Scientist: The target is Mini-ribonuclease 3: MNSKEEELLDGQDEAADGDDVQNSTWTPALLAITAQLPLPISPAQVQQISPSALAYLGDAIYELHVRMFYLVPQQRSETYHRLVVAQVRAETQALHLRSLTPHLRSNELEIVRRGRNAAARHPKRVDPGIYQQATSLETLIGYLYLTDYQRLTELLQKIHLEK

The starting nanobody, numbered sequentially along its chain, is: ELQLVESGGGLVQAGGSLTVSCAASGRTISDYIMAWSRQAPGKERELVAGIDIDGSTKYADTVKGRFTISRDNAKNTLYLQMNSLKPEDTAMYYCAALFRGPLGPLPSQVYWGQGTQVTVSG

The two are predicted to dock like this:
Amino acid sequence: MNSKEEELLDGQDEAADGDDVQNSTWTPALLAITAQLPLPISPAQVQQISPSALAYLGDAIYELHVRMFYLVPQQRSETYHRLVVAQVRAETQALHLRSLTPHLRSNELEIVRRGRNAAARHPKRVDPGIYQQATSLETLIGYLYLTDYQRLTELLQKIHLEK
Amino acid sequence: ELQLVESGGGLVQAGGSLTVSCAASGRTISDYIMAWSRQAPGKERELVAGIDIDGSTKYADTVKGRFTISRDNAKNTLYLQMNSLKPEDTAMYYCAALFRGPLGPLPSQVYWGQGTQVTVSG
């Protein structure tokens, strides 16, 4: 072939500057439907995850929820941090679990019990019952994040966060 | 929990048309990203069409201009209208749903239907 093929390849170089990786037609949200990784996690597989690991996951998800709540309107960094800390401390989480308890389903109450039982060791300066309740809330949040995200969203909306 | 049941598959002549449906139950689909995927024998499952909660749509290049995805939130049903069908469109067609929550969608929690077979002869 002659020099015309080289000119066509130049046009392809311009297309390569675009986002041609992995089907650029699909939005990230639609590509998420095909994502298998790291997990399709079945409810049976979630039952194999220790309550401590679920609580560790739930701690991050709960704090993300709280940080999103206080993100707007923009605060000074010190004020934003103080507002978030007030909501993520164990005492506040224990109060939130108490307020949620009347709304929990039987399987969710079982997850709370498992989280409480797994939290036998606690920081010296935190009341054992408060620590166990806070850990139970986090276990429930981690569990629902993996098994029923819409249910998690409904429960998080019932948590009253103060400004 | 959300359950998805596809229907409307069948045998169709090349050049023909078919509409497949996906009836959702247990939850409303209004906050769900919805999609159709297909799997031909010996091939991997591939996205065919998707529709987001704002109604925006995307299509695989192989079906663009021939297929139309739509949803009816009042009937809790997703549709795929397939026109100008070709033998290579022969596949099991699956409905998929992913909740678009305030923290973003979670790929680990995609709901799938059992599928409906579409066979294009000729």

Colleague: All the structures and outcomes here come from computation, with none measured by experiment.

Scientist: The first trial is G101P/Q109K, in the binder's CDR3 loop. Gly101 grazes target Tyr149, while Gln109 rests against it and hydrogen-bonds to the target backbone at Tyr145, Leu146 and Tyr149. What happens?

Colleague: The pair underperforms the starting design in silico, so the start remains our baseline. The variant has no reliable placement on the target. Lysine may be unable to reproduce glutamine's hydrogen bonds, but the proline could also contribute.

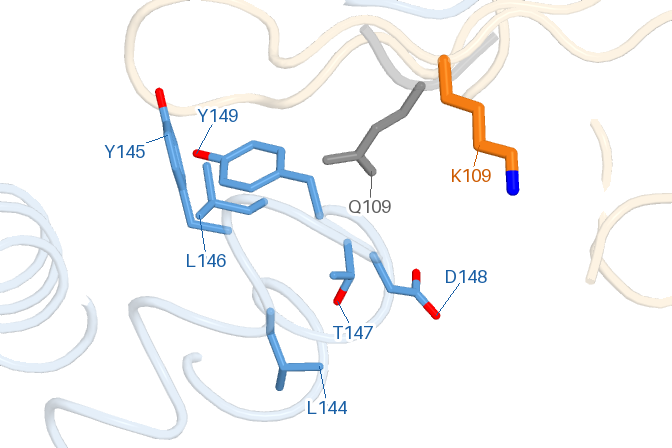
Q109K near target Tyr145, Leu146 and Tyr149, with the old side chain gray, the new one orange and target residues blue. The close-ups each come from a single predicted structure, whose polar contacts are dashed; the text counts only contacts that most of the models share.

Scientist: What about G101P/S108P? Binder Gly101 has that light contact with target Tyr149, and binder Ser108 lies against target Leu39.

Colleague: Predicted affinity falls, and the binding geometry is uncertain. Proline restricts the backbone, so these two together may hold the loop in an unsuitable shape.

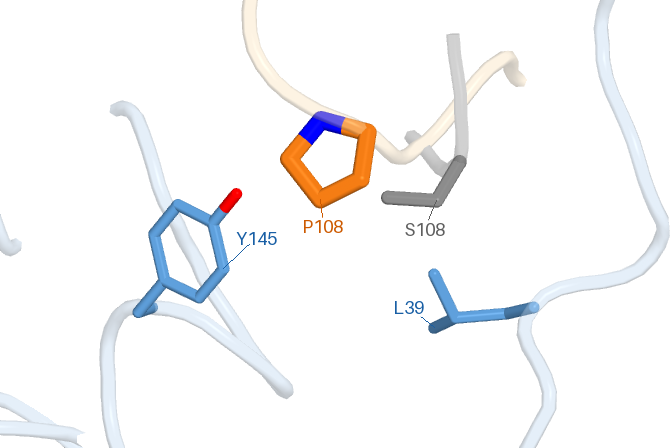
S108P beside target Leu39 and Tyr145.

Scientist: Next is L103G/L106F. Binder Leu103 touches target Leu64 and makes a backbone hydrogen bond to Tyr149; binder Leu106 sits against target Tyr145 and Tyr149.

Colleague: It scores below the baseline, with no dependable contacts to inspect. Removing one hydrophobic side chain while enlarging another might spoil the loop's fit.

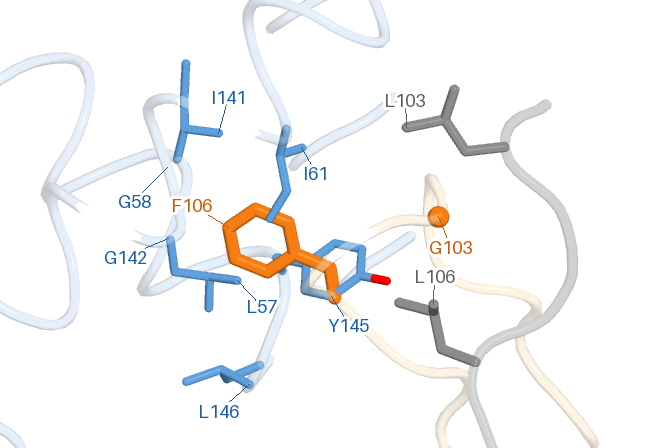
L103G/L106F laid onto the baseline pose, near target Leu57, Ile61, Tyr145 and Leu146.

Scientist: And G101P/P105S? Binder Gly101 only brushes target Tyr149, and binder Pro105 has no consistent partner.

Colleague: Predicted affinity rises sharply, and this becomes the baseline. The binder shifts: its Pro101 meets target Thr153, and its Ser105 hydrogen-bonds to target His65 and Gln157. Binder Leu106 now nestles among the target's helical residues Ile61, Leu64, His65, Tyr149, Leu152, Thr153 and Leu156.

Elsewhere, binder Glu1 reaches target Asp148 and Tyr149, and binder Arg27 trades a hydrogen bond with target Gln150 for a salt bridge with Glu154. Binder Pro102 and Leu103 leave target Thr153 and Leu64, respectively. Moving the proline probably reshapes the loop, though neither substitution can take the credit alone.

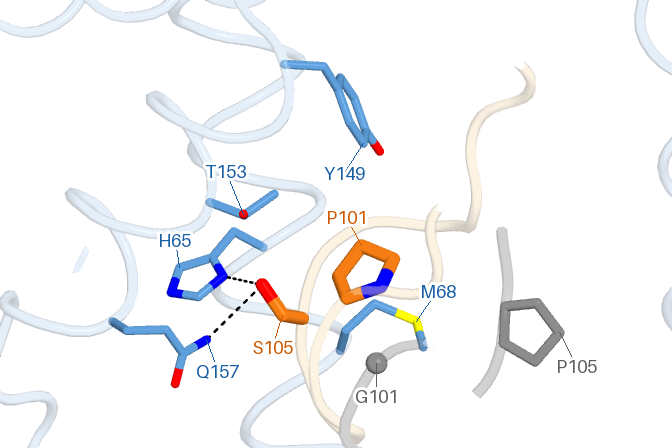
G101P/P105S with the old binder laid onto the new pose, near target His65, Thr153 and Gln157.

Scientist: How does I33W/L106W fare? Ile33, in CDR1, contacts target Leu30, and binder Leu106 occupies that site between the helices.

Colleague: It is predicted to be very harmful, and no convincing complex emerges. Tryptophan may simply be too bulky at one or both positions.

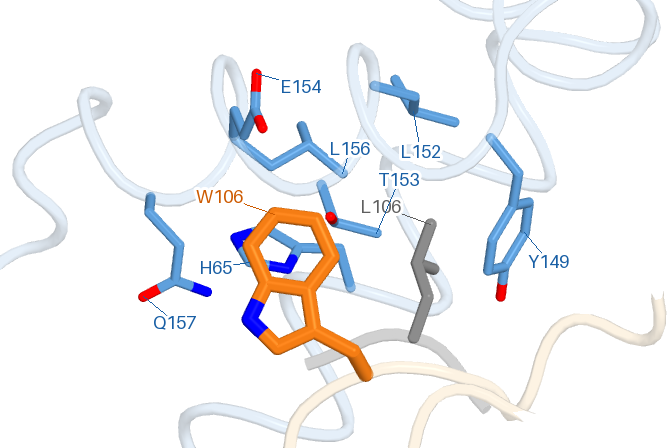
L106W laid onto the baseline pose, among target His65, Tyr149, Thr153 and Leu156.

Scientist: Then comes S105P/S108Y. Binder Ser105 hydrogen-bonds to target His65 and Gln157, and binder Ser108 bonds through its backbone to target Gln36.

Colleague: This scores far below the baseline and cannot be placed reliably. Proline lacks serine's hydroxyl and constrains the loop, which plausibly matters, although the large tyrosine may interfere too.

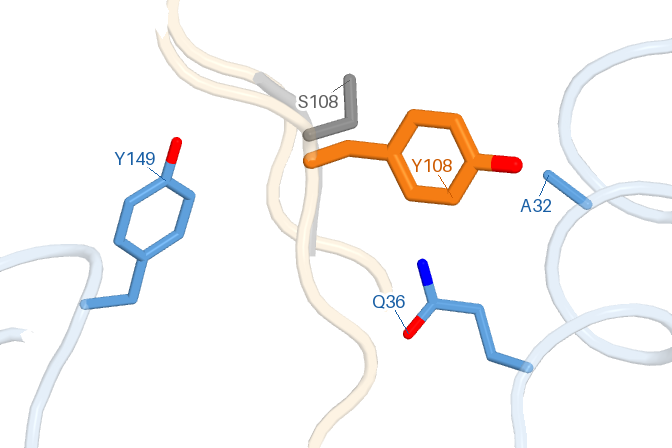
S108Y near target Ala32, Gln36 and Tyr149.

Scientist: What of R100V/S108P/Q109K/Y111L? In the binder, Arg100 skims target Ala29, Ser108 has its backbone bond to target Gln36, Gln109 leans on target Tyr149, and Tyr111 brushes target Tyr149 and Gln150.

Colleague: The combination outperforms the baseline in silico, and all four are carried forward. Pro108 keeps the backbone bond, Lys109 still meets target Tyr149, Val100 has no regular contact, and Leu111 grazes target Gln150. Such similar contacts don't explain the gain. S108P and Q109K each appeared in a losing pair before the pose shifted, so context may matter.

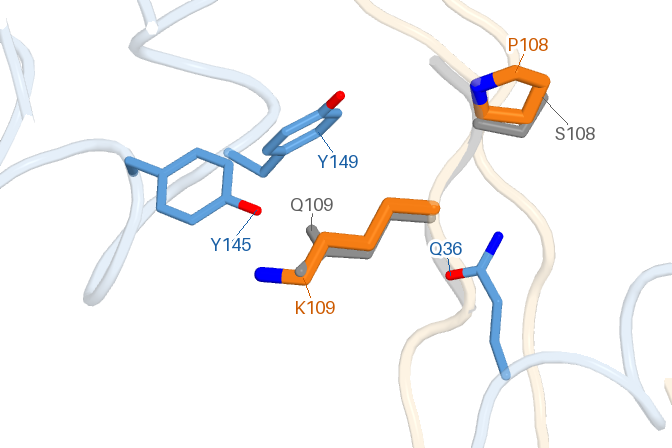
S108P/Q109K beside target Gln36, Tyr145 and Tyr149.

Scientist: Now K58M/L106W/P107M/K109M. Lys58, in CDR2, lies against target Thr25, Trp26 and Leu30. In CDR3, Leu106 fills its helical site, Pro107 bonds through its backbone to target Tyr149, and Lys109 touches that same tyrosine.

Colleague: The set is predicted to weaken binding greatly, leaving the pose unresolved. Both variants containing Trp106 do badly, which suggests crowding, but neither isolates it.

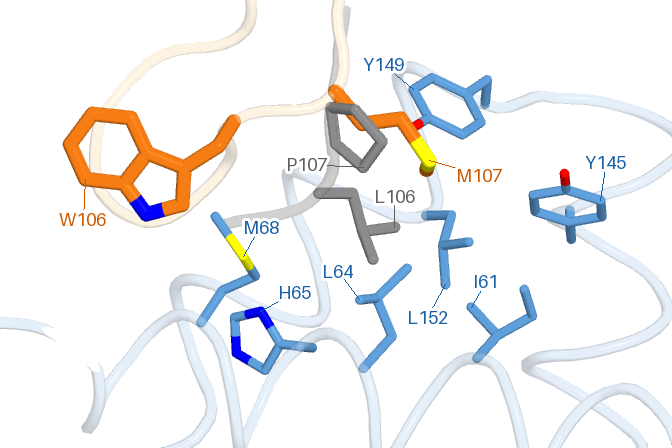
L106W/P107M laid onto the baseline pose, near target Ile61, Leu64, Tyr145 and Tyr149.

Scientist: How about R27N/K58S/F99Q/P101T? Binder Arg27 touches target Gln150 and pairs with Glu154, though it is near the target's like-charged Arg105. Binder Lys58 covers the target's Trp26 patch, binder Phe99 contacts target Tyr149, Gln150 and Thr153, and binder Pro101 shares that threonine.

Colleague: Predicted affinity falls steeply, with no trustworthy arrangement. These polar replacements probably give up packing surface along with the salt bridge, though their individual costs are unknown.

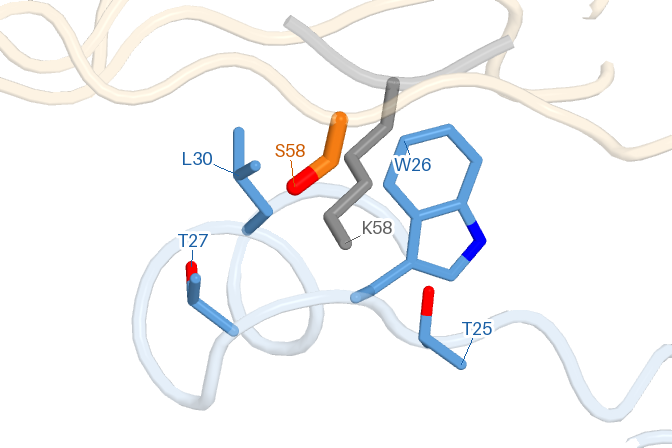
K58S near target Thr25, Trp26 and Leu30.

Scientist: And G104I/L106Q? Binder Gly104 lightly touches target His65, Met68 and Phe69, while binder Leu106 sits between the helices.

Colleague: It underperforms badly in silico, and its contacts can't be assigned. Burying a polar amide in a largely hydrophobic site is likely costly, and isoleucine might also hinder a turn that glycine allows.

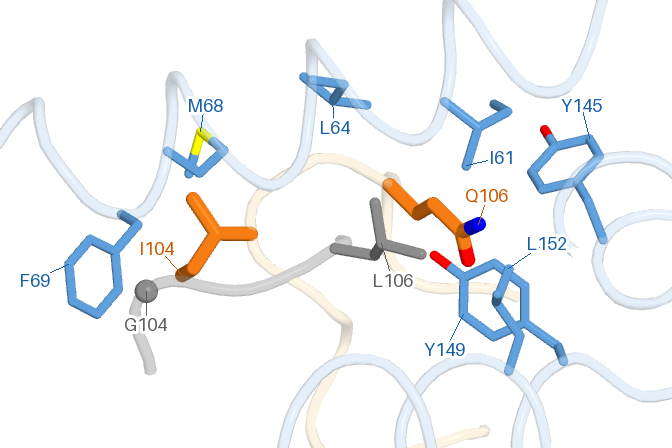
G104I/L106Q laid onto the baseline pose, among target Ile61, Leu64, Met68, Phe69 and Tyr149.

Scientist: Next, L103G/S105N. Binder Leu103 now has no lasting target contact, and binder Ser105 bonds to target His65 and Gln157.

Colleague: This pair is predicted to strengthen binding and joins the baseline. Asn105 hydrogen-bonds to target His65 and lies against His65, Met68 and Phe69, while Gly103 stays free. Binder Pro101 gains target Tyr149, and binder Leu106 loses target Leu152. Asparagine seems to add packing while keeping a polar link, and glycine may ease the turn, but their effects aren't separated.

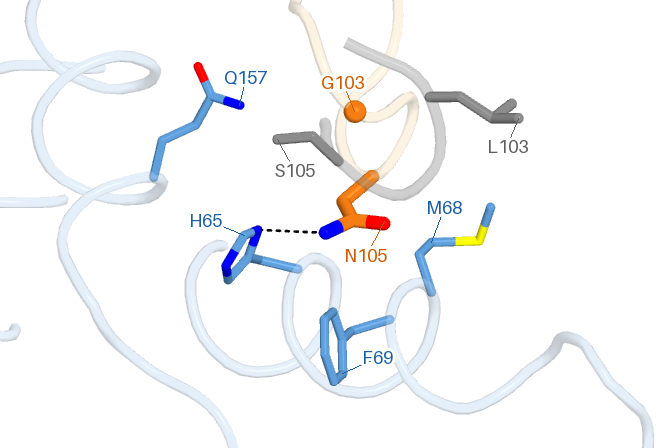
L103G/S105N with target His65, Met68, Phe69 and Gln157.

Scientist: What does N105P/K109Q do? Binder Asn105 has those contacts around target His65, and binder Lys109 touches target Tyr149 and hydrogen-bonds to the backbone of target Tyr145.

Colleague: Restoring these starting residues scores far below the baseline. The pose shifts, leaving Pro105 just grazing target Met68 and Gln109 just grazing target Gln36. Binder Glu1, Pro102 and Leu106 lose their packing with target Asp148, Gln157 and Ile61, respectively. Losing hydrogen bonds at both substituted positions may let the loop slip.

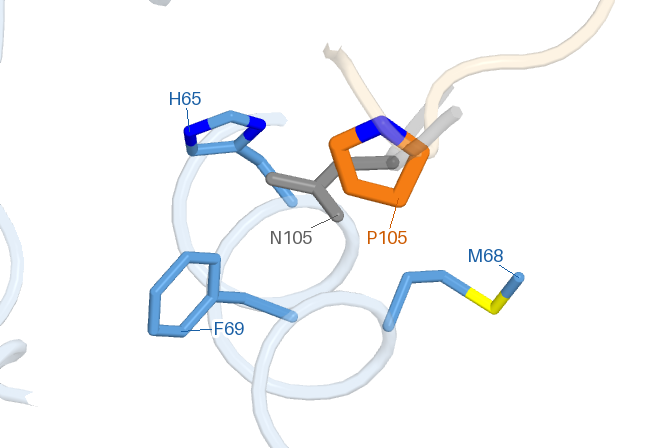
N105P beside target His65, Met68 and Phe69.

Scientist: Consider A35E/P102N/L106G/K109F. Ala35, in CDR1, brushes target Leu30 and Ile33. In CDR3, Pro102 meets target Gln157, Leu106 contacts target Ile61, Leu64, His65 and Tyr149, and Lys109 engages target Tyr145 and Tyr149.

Colleague: A large loss of affinity is predicted, without a credible pose. Glycine would empty the leucine's site, glutamate would put charge beside hydrophobic residues, and phenylalanine cannot make lysine's hydrogen bond. Any of these could contribute.

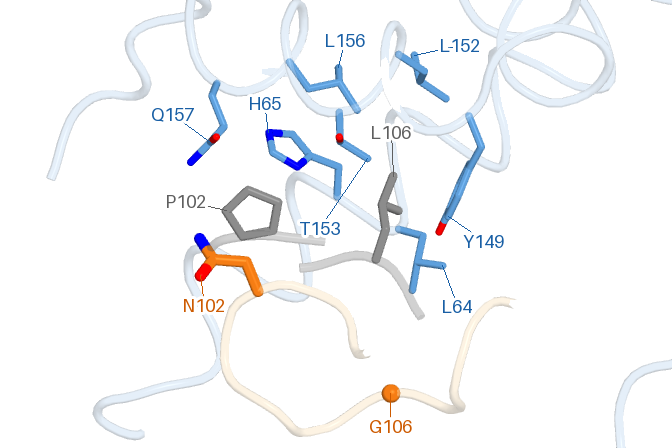
P102N/L106G laid onto the baseline pose, near target Leu64, His65, Tyr149 and Gln157.

Scientist: What about K58L/K109I? Binder Lys58 rests on target Trp26 and Leu30, and binder Lys109 still engages target Tyr145 and Tyr149.

Colleague: Together they are predicted to be strongly harmful, and the binder's position is unclear. Isoleucine's side chain cannot bond to the target backbone, which is one possible cause, though Leu58 isn't cleared.

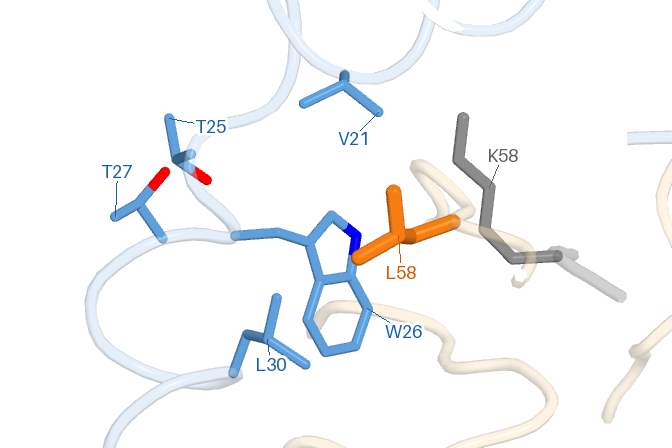
K58L near target Thr25, Trp26 and Leu30.

Scientist: Then L98T/N105Q. Leu98, in CDR3, contacts target Ala29 and Ile33; binder Asn105 bonds to target His65 and touches Met68 and Phe69.

Colleague: That underperforms the baseline in silico. Thr98 keeps only target Ile33, and Gln105 retains the packing but loses the hydrogen bond. Other contacts come and go: binder Ala96 gains target Ile33, for example, while binder Pro102 loses target Gln157. Threonine may cover too little hydrophobic surface, and glutamine may be too long to align its amide.

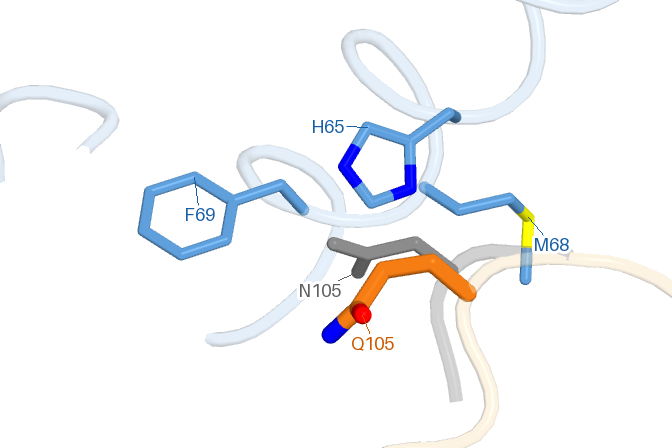
N105Q with target His65, Met68 and Phe69.

Scientist: How does Y59V/K109P compare? Tyr59, in CDR2, skims target Thr25 and Trp26, and binder Lys109 bonds to target Tyr145 while touching Tyr149.

Colleague: Predicted affinity falls a long way. Val59 still skims target Trp26, and Pro109 touches both target tyrosines without the hydrogen bond. Binder Leu106 and Pro107 gain backbone bonds, but binder Arg27 loses its salt bridge and binder Pro102 leaves target Gln157. The lost interactions apparently outweigh the new ones.

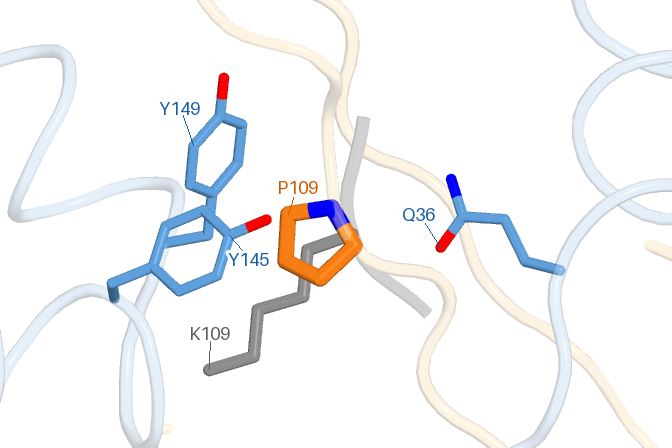
K109P beside target Gln36, Tyr145 and Tyr149.

Scientist: And K58I/F99Y? Binder Lys58 contacts target Trp26 and Leu30, and binder Phe99 lies across target Tyr149, Gln150 and Thr153.

Colleague: The pair is predicted to be harmless, scoring about level, so the baseline stays. Both positions keep their partners, with Ile58 adding target Gln22 and Tyr99 a hydrogen bond to target Thr153. Binder Tyr32 loses its packing against target Gln150, perhaps offsetting those gains. A positive charge at binder position 58 seems dispensable here.

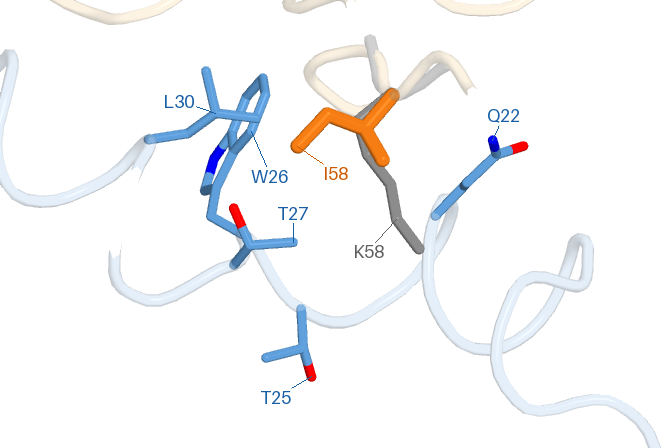
K58I near target Gln22, Trp26 and Leu30.

Scientist: What happens with R27K/Y59W/F99Y/L106F? In the binder, Arg27 engages target Gln150 and Glu154, Tyr59 brushes target Thr25 and Trp26, Phe99 covers target Tyr149, Gln150 and Thr153, and Leu106 meets target Ile61, Leu64, His65 and Tyr149.

Colleague: It scores far below the baseline. Lys27 preserves the salt bridge, Trp59 stays peripheral, and Tyr99 bonds to target Thr153. Phe106 keeps target His65 but exchanges its other partners for Thr153, Leu156 and Gln157, and binder Asn105 loses its hydrogen bond. The ring may fit the leucine's site poorly, though the other substitutions could share the blame.

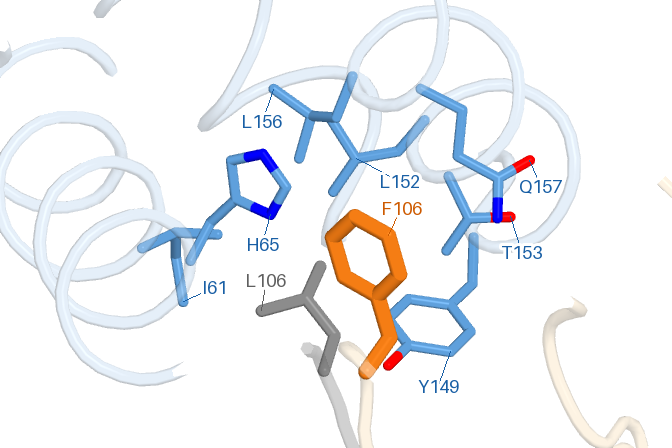
L106F among target Ile61, His65, Tyr149, Thr153, Leu156 and Gln157.

Scientist: Which design is best overall?

Colleague: The one carrying R100V/G101P/L103G/P105N/S108P/Q109K, all in CDR3. It far outperforms the start in silico, with moderate confidence in its predicted interface. Its sequence is: ELQLVESGGGLVQAGGSLTVSCAASGRTISDYIMAWSRQAPGKERELVAGIDIDGSTKYADTVKGRFTISRDNAKNTLYLQMNSLKPEDTAMYYCAALFVPPGGNLPPKVLWGQGTQVTVSG

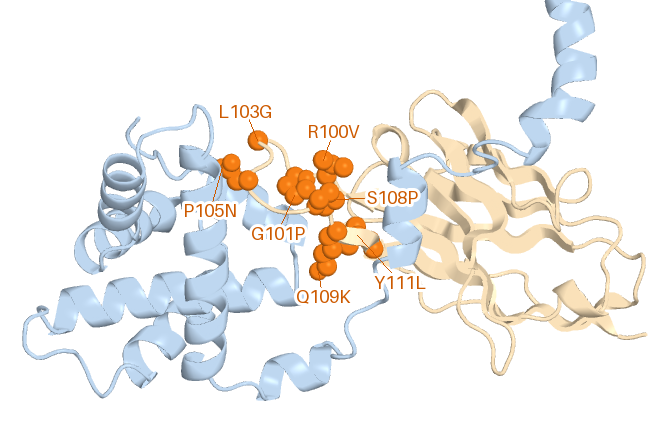
The final complex, with the target pale blue, the binder pale orange and side chains that differ from the start as orange spheres.

Scientist: So what does this target want from a binder?

Colleague: The predictions favor a CDR3 that seats Leu106 against target Ile61, Leu64, His65 and Tyr149. Beside it, they favor a compact hydrogen-bonding residue such as Asn105 facing target His65, and Lys109 reaching the backbone of target Tyr145. The best-scoring loop has prolines at 101 and 108 and glycine at 103.

Around that core, the modelled interface uses an aromatic residue at binder position 99 against target Tyr149 and Thr153, a positive charge at binder position 27 near target Glu154, and binder Leu98 on target Ala29 and Ile33. Binder Leu47 and Lys58 cover target Trp26 and Leu30.

Because the substitutions come in groups, these preferences are inferences. With that caution, the predictions favor avoiding aromatic residues, glutamine or glycine at binder position 106, proline at 105, and nonpolar replacements for Lys109.